Nanobody mutants against a bacterial YlxR family protein

Target, a YlxR family protein from Bacteria: MAKARRTPVRTCVACRQEAGKGELIRLVRTRDGAVTLDRTGRASGRGAYVHADGACLEVARKKRSIERALRAGMPPELWSEIGA

Starting nanobody (VHH), numbered sequentially along the chain: QVQLVESGGGLVQAGGSLRLSCAASGSTSSINFTGWYRQAPGKERELVAAISSRRGAIYYADSVKGRFTISRDNAKNTVYLQMNSLKPEDTAVYYCAAFVLREYKTYWGQGTQVTVSS

All structures and effects described here are computed predictions, not measurements, and real binding may differ.

Mutant 1. The I58->T variant, set against the starting design, is predicted to be an equivalent binder of the target. Binder I58, in CDR2, only grazes target A55, and threonine does the same. With so little contact, the choice between a hydrophobic and a polar side chain seems to matter little. The mutation is not kept.

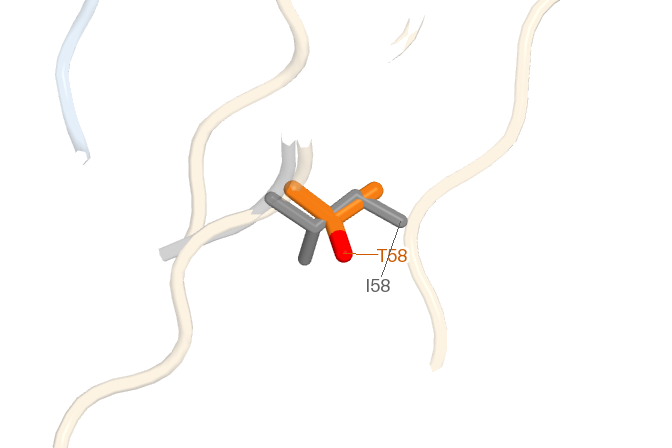
Close-up of I58->T with the old side chain in gray and the new one in orange; target residues, blue in the close-ups, are too distant to be drawn here. In every panel, a dashed line is a polar contact in that particular model; the text goes by what most predictions agree on, which may be fewer bonds.

Mutant 2. Y59->D, compared with the best design so far, is predicted to reduce affinity sharply. The CDR2 tyrosine lies against G54 and E58 on a target helix, whereas the aspartate mutant cannot be placed reliably on the target. Aspartate removes the ring and brings a negative charge toward target E58, and either could be responsible. Y59 stays.

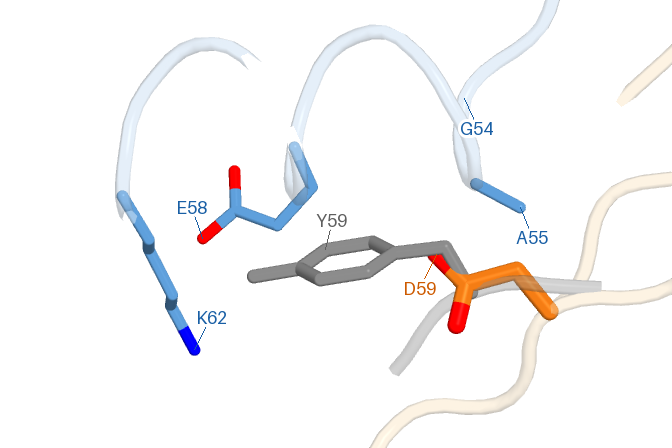
Close-up of Y59->D with target G54, A55, E58 and K62.

Mutant 3. Relative to the best design so far, Y104->R makes the nanobody a much poorer predicted binder. Y104, in CDR3, rests on target I25, L37 and R39. With arginine, no trustworthy bound arrangement emerges. A flexible, positive side chain is probably a poor match for two aliphatic residues and another arginine. The mutation is dropped.

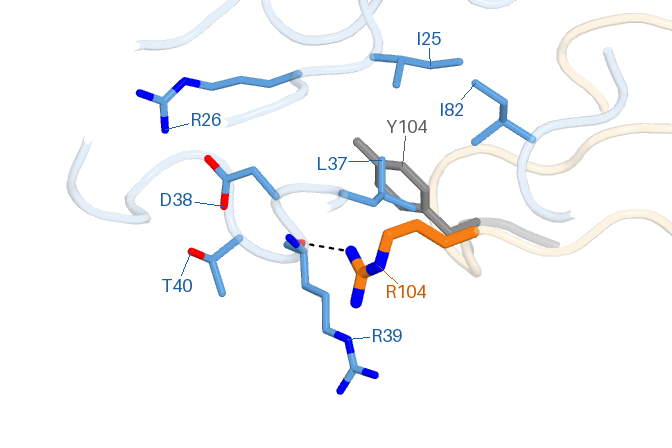
Close-up of Y104->R with target I25, R26, L37, D38, R39, T40 and I82.

Mutant 4. With N32->Y applied, binding to the target is presumably much reduced. Binder N32, in CDR1, touches A52 in a target loop, and the tyrosine mutant has no well-defined complex. The large ring may not fit where the asparagine sits, though that modest contact does not by itself explain so large a loss. N32 is retained.

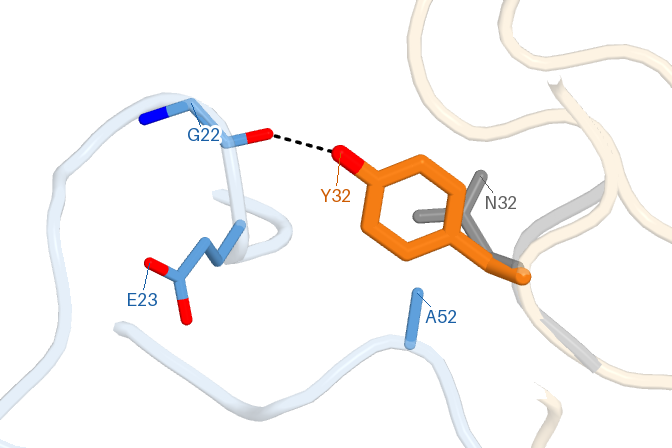
Close-up of N32->Y with target G22, E23 and A52.

Mutant 5. In the model, L101->T renders the binder far less sticky toward the target. The CDR3 leucine nestles against target E23, L24, I25 and A52, while the threonine mutant finds no dependable position. Threonine is shorter and partly polar, so it likely cannot cover this largely hydrophobic patch. L101 stays.

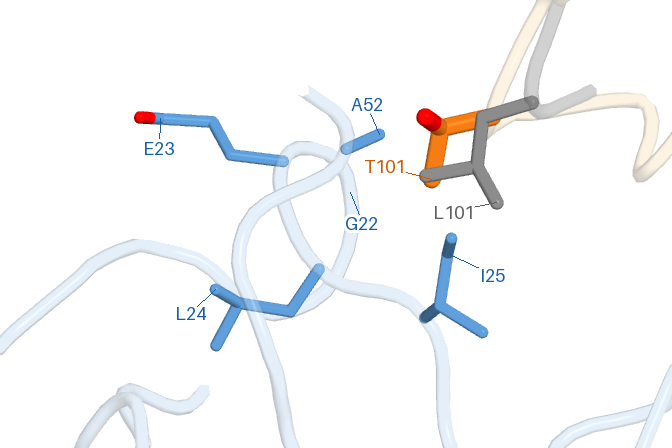
Close-up of L101->T with target G22, E23, L24, I25 and A52.

Mutant 6. Assessed F33->L; the binder is predicted to underperform the best design so far by a wide margin. F33, in CDR1, spans target A52, D53, L57 and G83, linking separate parts of the target chain. The leucine mutant's placement is too uncertain to read contacts from. Since leucine is also hydrophobic, the ring's size and shape seem to matter. The mutation is discarded.

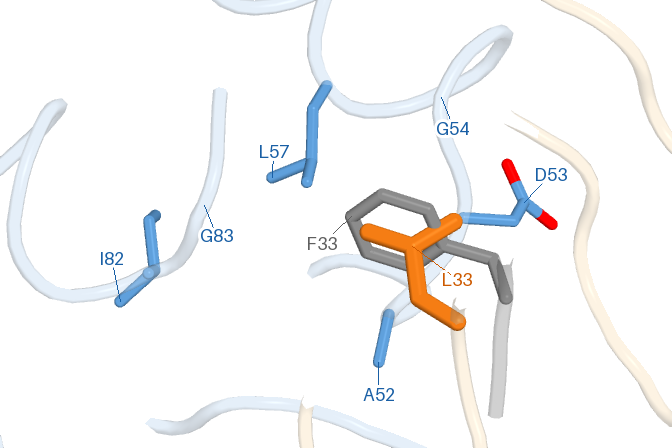
Close-up of F33->L with target A52, D53, G54, L57, I82 and G83.

Mutant 7. The A57->T variant, set against the best design so far, is predicted to be a stronger binder. Both alanine and threonine at this CDR2 position only brush target D53 and A55, so the contacts do not explain the gain. Threonine does offer a hydroxyl near an acidic residue, but no hydrogen bond appears in this model. The mutant becomes the best design so far.

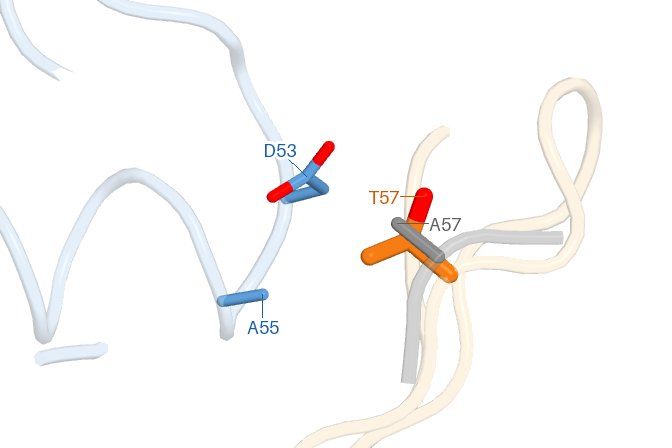
Close-up of A57->T with target D53 and A55.

Mutant 8. R55->N, compared with the best design so far, is predicted to roughly preserve affinity. The CDR2 arginine leans on and hydrogen-bonds to target H51, and forms a salt bridge with target D53. Asparagine makes no persistent contact. The arginine's interactions may yield little net benefit, as often happens when a long, charged side chain gives up water and mobility to bind. The mutation is not adopted.

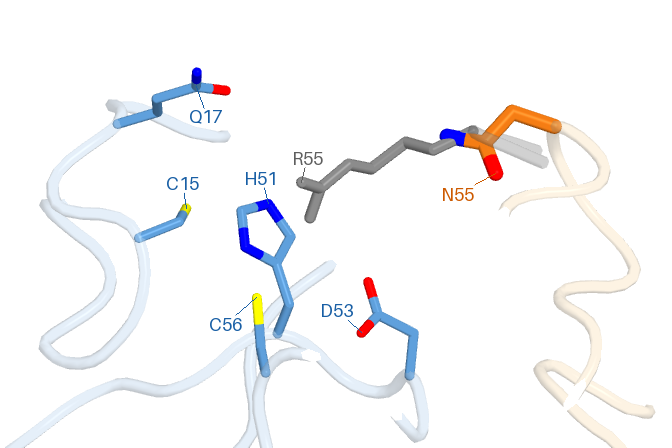
Close-up of R55->N with target C15, Q17, H51, D53 and C56.

Mutant 9. Relative to the best design so far, which now carries T57, F33->L makes the nanobody a far poorer predicted binder. This time the contacts can be read. Phenylalanine covers target A52, D53, G54, L57 and G83, but leucine reaches only A52 and D53. Binder N32 and L101 also lose touch with target A52, suggesting that the ring helps seat its neighbors. F33 stays.

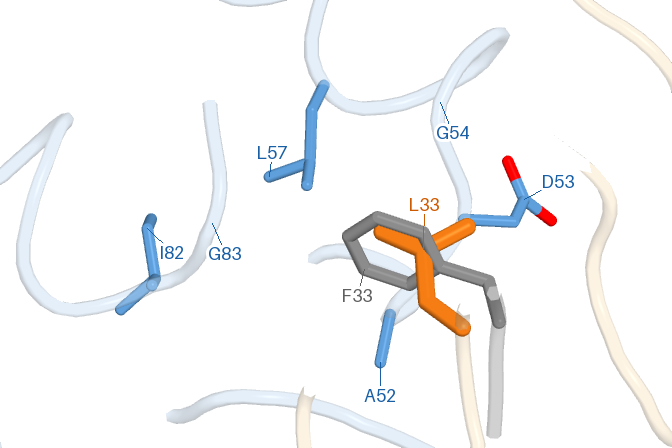
Close-up of F33->L with target A52, D53, G54, L57, I82 and G83.

Mutant 10. With S52->N applied, binding to the target is presumably enhanced. The CDR2 serine simply touches target D53. Asparagine keeps that contact and hydrogen-bonds to both D53 and the backbone of target A52. Elsewhere, binder T57 gains a hydrogen bond to D53, and framework L47 meets target E58. The longer amide side chain plausibly reaches polar partners that serine cannot. N52 is carried forward with T57.

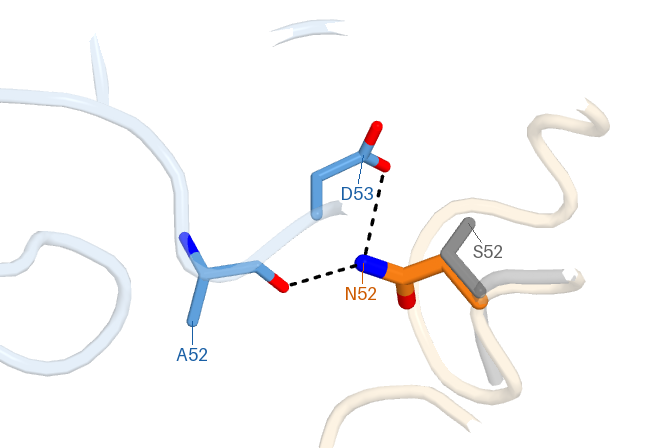
Close-up of S52->N with target A52 and D53.

Mutant 11. As modelled, Y104->W renders the binder much less sticky toward the target. Tryptophan still lies against target I25, L37 and R39, but loses the hydrogen bond to the target R26 backbone and the one from its own backbone to R39. Binder F33 leaves target G83, L47 leaves target E58, and N52 loses its bond to the target A52 backbone. Binder R55 gains a hydrogen bond to target H51 and Y59 a contact with target G54, without making up the loss. The bulkier ring may shift the whole binder. Y104 is retained.

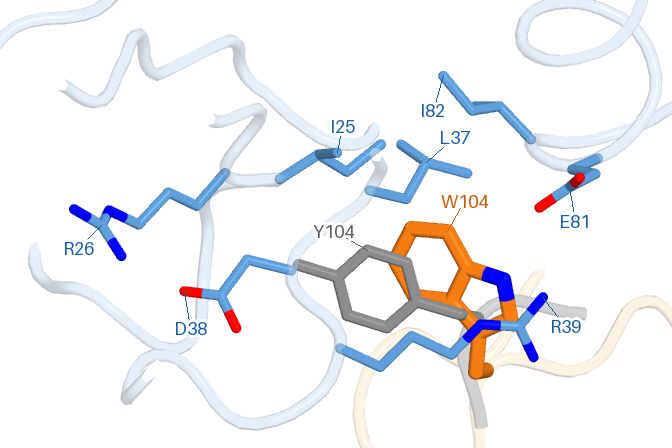
Close-up of Y104->W with target I25, R26, L37, D38, R39, E81 and I82.

Mutant 12. Assessed F33->Y; the binder is predicted to fall far short of the best design so far. Tyrosine keeps the contacts with target A52, D53, G54 and L57, and trades close packing against G83 for hydrogen bonds to the backbone of target I82 and G83. Binder L47 loses target E58. The contacts do not readily explain such a large drop, though the hydroxyl may crowd the site or be costly to bury. The mutation is dropped.

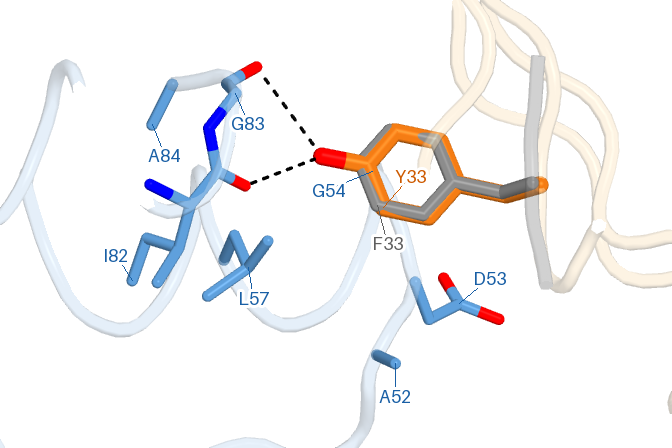
Close-up of F33->Y with target A52, D53, G54, L57, I82, G83 and A84.

Mutant 13. The F33->W variant, set against the best design so far, is predicted to be a weaker binder. Tryptophan holds target D53, G54, L57 and G83 but lets go of A52. In CDR3, F99 gains target G83 and loses I25, L101 loses target L24, and Y104 loses its bond to the target R26 backbone. The larger ring seems to nudge CDR3 away from this target strand. With leucine and tyrosine also disfavored, the site appears closely matched to phenylalanine, which stays.

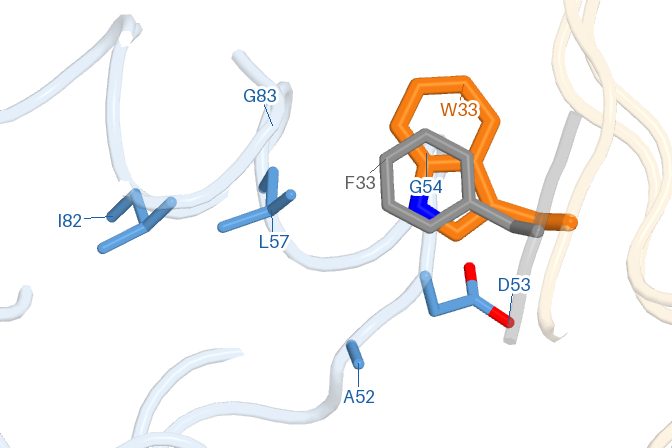
Close-up of F33->W with target A52, D53, G54, L57, I82 and G83.

Mutant 14. Y104->F, compared with the best design so far, is predicted to reduce affinity. Phenylalanine remains against target L37 and R39, but loses I25 and the hydrogen bonds to R26 and R39. Binder T106 also loses its bond to the target E81 backbone. The tyrosine hydroxyl probably anchors the ring. The penalty is milder than with arginine or tryptophan, suggesting that ring shape counts too. Y104 stays.

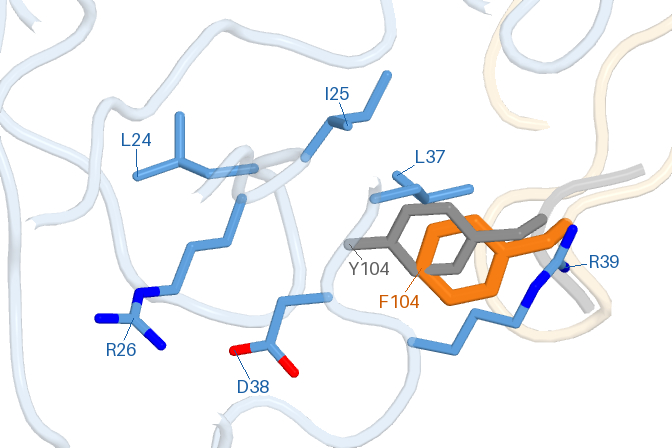
Close-up of Y104->F with target L24, I25, R26, L37, D38 and R39.

Mutant 15. Relative to the best design so far, which now includes N52, R55->N makes the nanobody an equivalent predicted binder. The contact with target H51 and the salt bridge to target D53 disappear, with nothing lasting in their place. Also lost are binder L47's contact with target E58, N52's bond to the target A52 backbone, and T57's bond to D53. The unchanged outcome cautions against crediting the S52->N gain to those particular contacts. R55 is left in place.

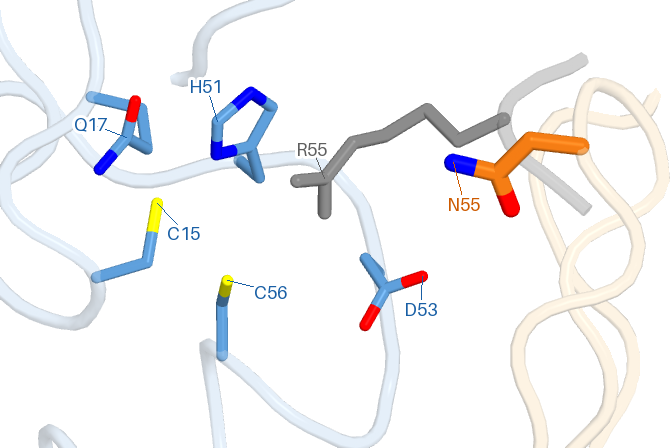
Close-up of R55->N with target C15, Q17, H51, D53 and C56.

Mutant 16. With T106->L applied, binding to the target is presumably greatly enhanced. The CDR3 threonine hydrogen-bonds to the backbone of target E81 and G83, near the target's C-terminus. Leucine gives up these bonds and settles against G83, while binder Y59 gains contact with target G54. Glycine leaves its backbone open to close approach, so nonpolar cover may be worth more here than hydrogen bonds that water could also supply. L106 joins N52 and T57 in the best design so far.

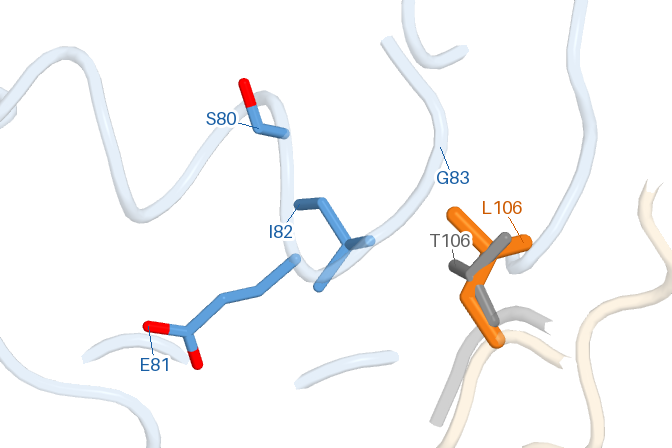
Close-up of T106->L with target S80, E81, I82 and G83.

Mutant 17. In the prediction, Y59->F renders the binder neither more nor less sticky toward the target. Phenylalanine lies along target G54, A55 and E58 just as tyrosine does. The hydroxyl appears dispensable here, unlike that of binder Y104, and the ring seems to supply the useful contact. The mutation is not carried forward.

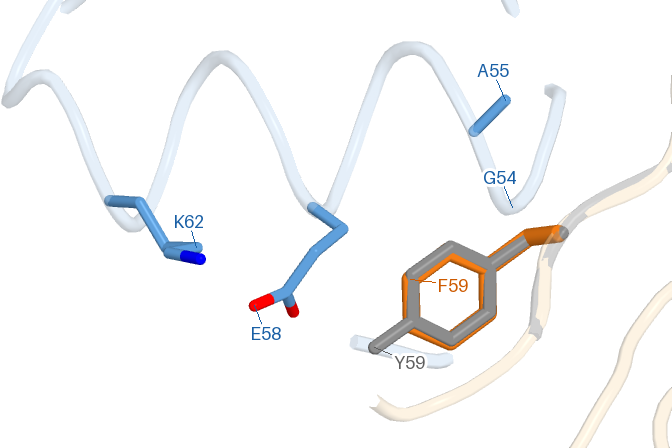
Close-up of Y59->F with target G54, A55, E58 and K62.

Mutant 18. Assessed Y59->H; the binder is predicted to perform like the best design so far. Histidine also covers target G54, A55 and E58. Binder R55 comes to rest against target D53, while F33 loses target G54 and L47 loses target E58. A smaller, more polar ring seems sufficient, which suggests that aspartate suffered from its charge, its lack of a ring, or both. Y59 remains.

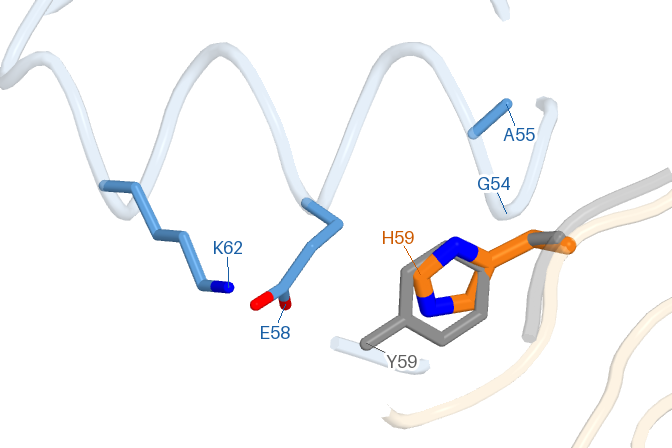
Close-up of Y59->H with target G54, A55, E58 and K62.

Mutant 19. The L101->P variant, set against the best design so far, is predicted to be a much weaker binder. Leucine covers target E23, L24, I25 and A52, whereas the proline mutant gives no credible complex. Proline may distort the CDR3 backbone, and like threonine it lacks leucine's reach, a shared shortfall that could explain both results. The mutation is discarded.

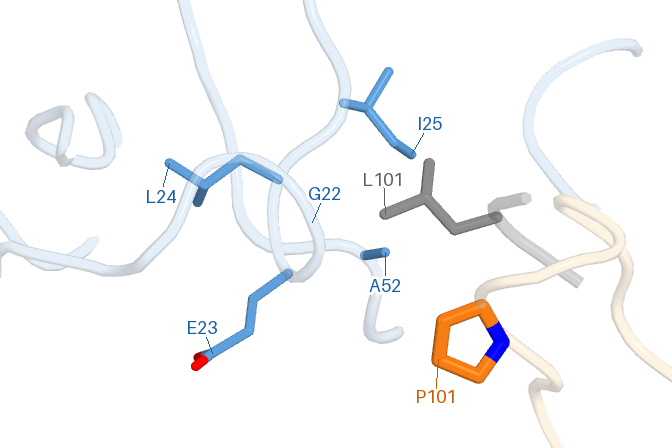
Close-up of L101->P with target G22, E23, L24, I25 and A52.

The best design overall is mutant 16, which carries S52->N, A57->T and T106->L. It is predicted to bind far better than the starting nanobody, and its interface is modelled with confidence.

Final design: QVQLVESGGGLVQAGGSLRLSCAASGSTSSINFTGWYRQAPGKERELVAAINSRRGTIYYADSVKGRFTISRDNAKNTVYLQMNSLKPEDTAVYYCAAFVLREYKLYWGQGTQVTVSS

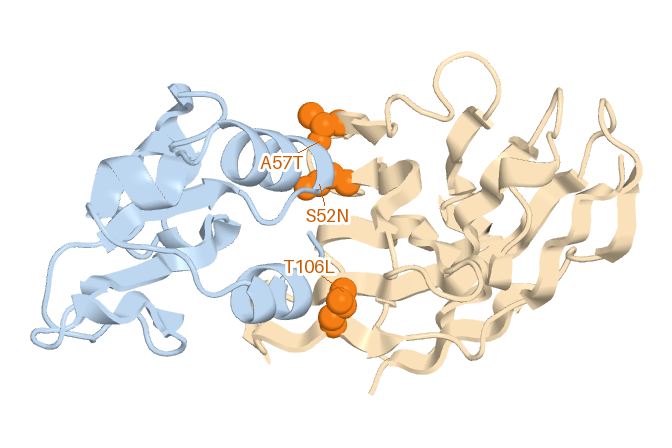
The whole final complex, with the target in pale blue, the binder in pale orange and the side chains that differ from the start as orange spheres.

For this target, the predictions favor a closely fitted hydrophobic center. Binder position 33 does best with phenylalanine, spanning target A52, D53, G54, L57 and G83. Position 101 favors leucine against target E23, L24, I25 and A52. Position 104 favors tyrosine, which lies over target I25, L37 and R39 and hydrogen-bonds to the R26 backbone. At position 106, leucine against target G83 gives the largest predicted gain. Binder F99 and Y37 also meet the target, but were not varied.

Around target D53, the predictions favor neutral polar side chains, with asparagine at binder position 52 and threonine at 57. Position 59 accepts tyrosine, phenylalanine or histidine against the target helix. Positions 55 and 58 tolerate the replacements tried, even at the cost of a salt bridge.

The predictions disfavor shrinking or enlarging binder F33, shortening L101, replacing Y104, and placing tyrosine at 32 or aspartate at 59. Extra hydrogen bonds are an unreliable guide, since F33->Y adds them and fares much worse, while T106->L removes them and fares much better. Side chains that fit the surface without displacing their neighbors appear to matter more.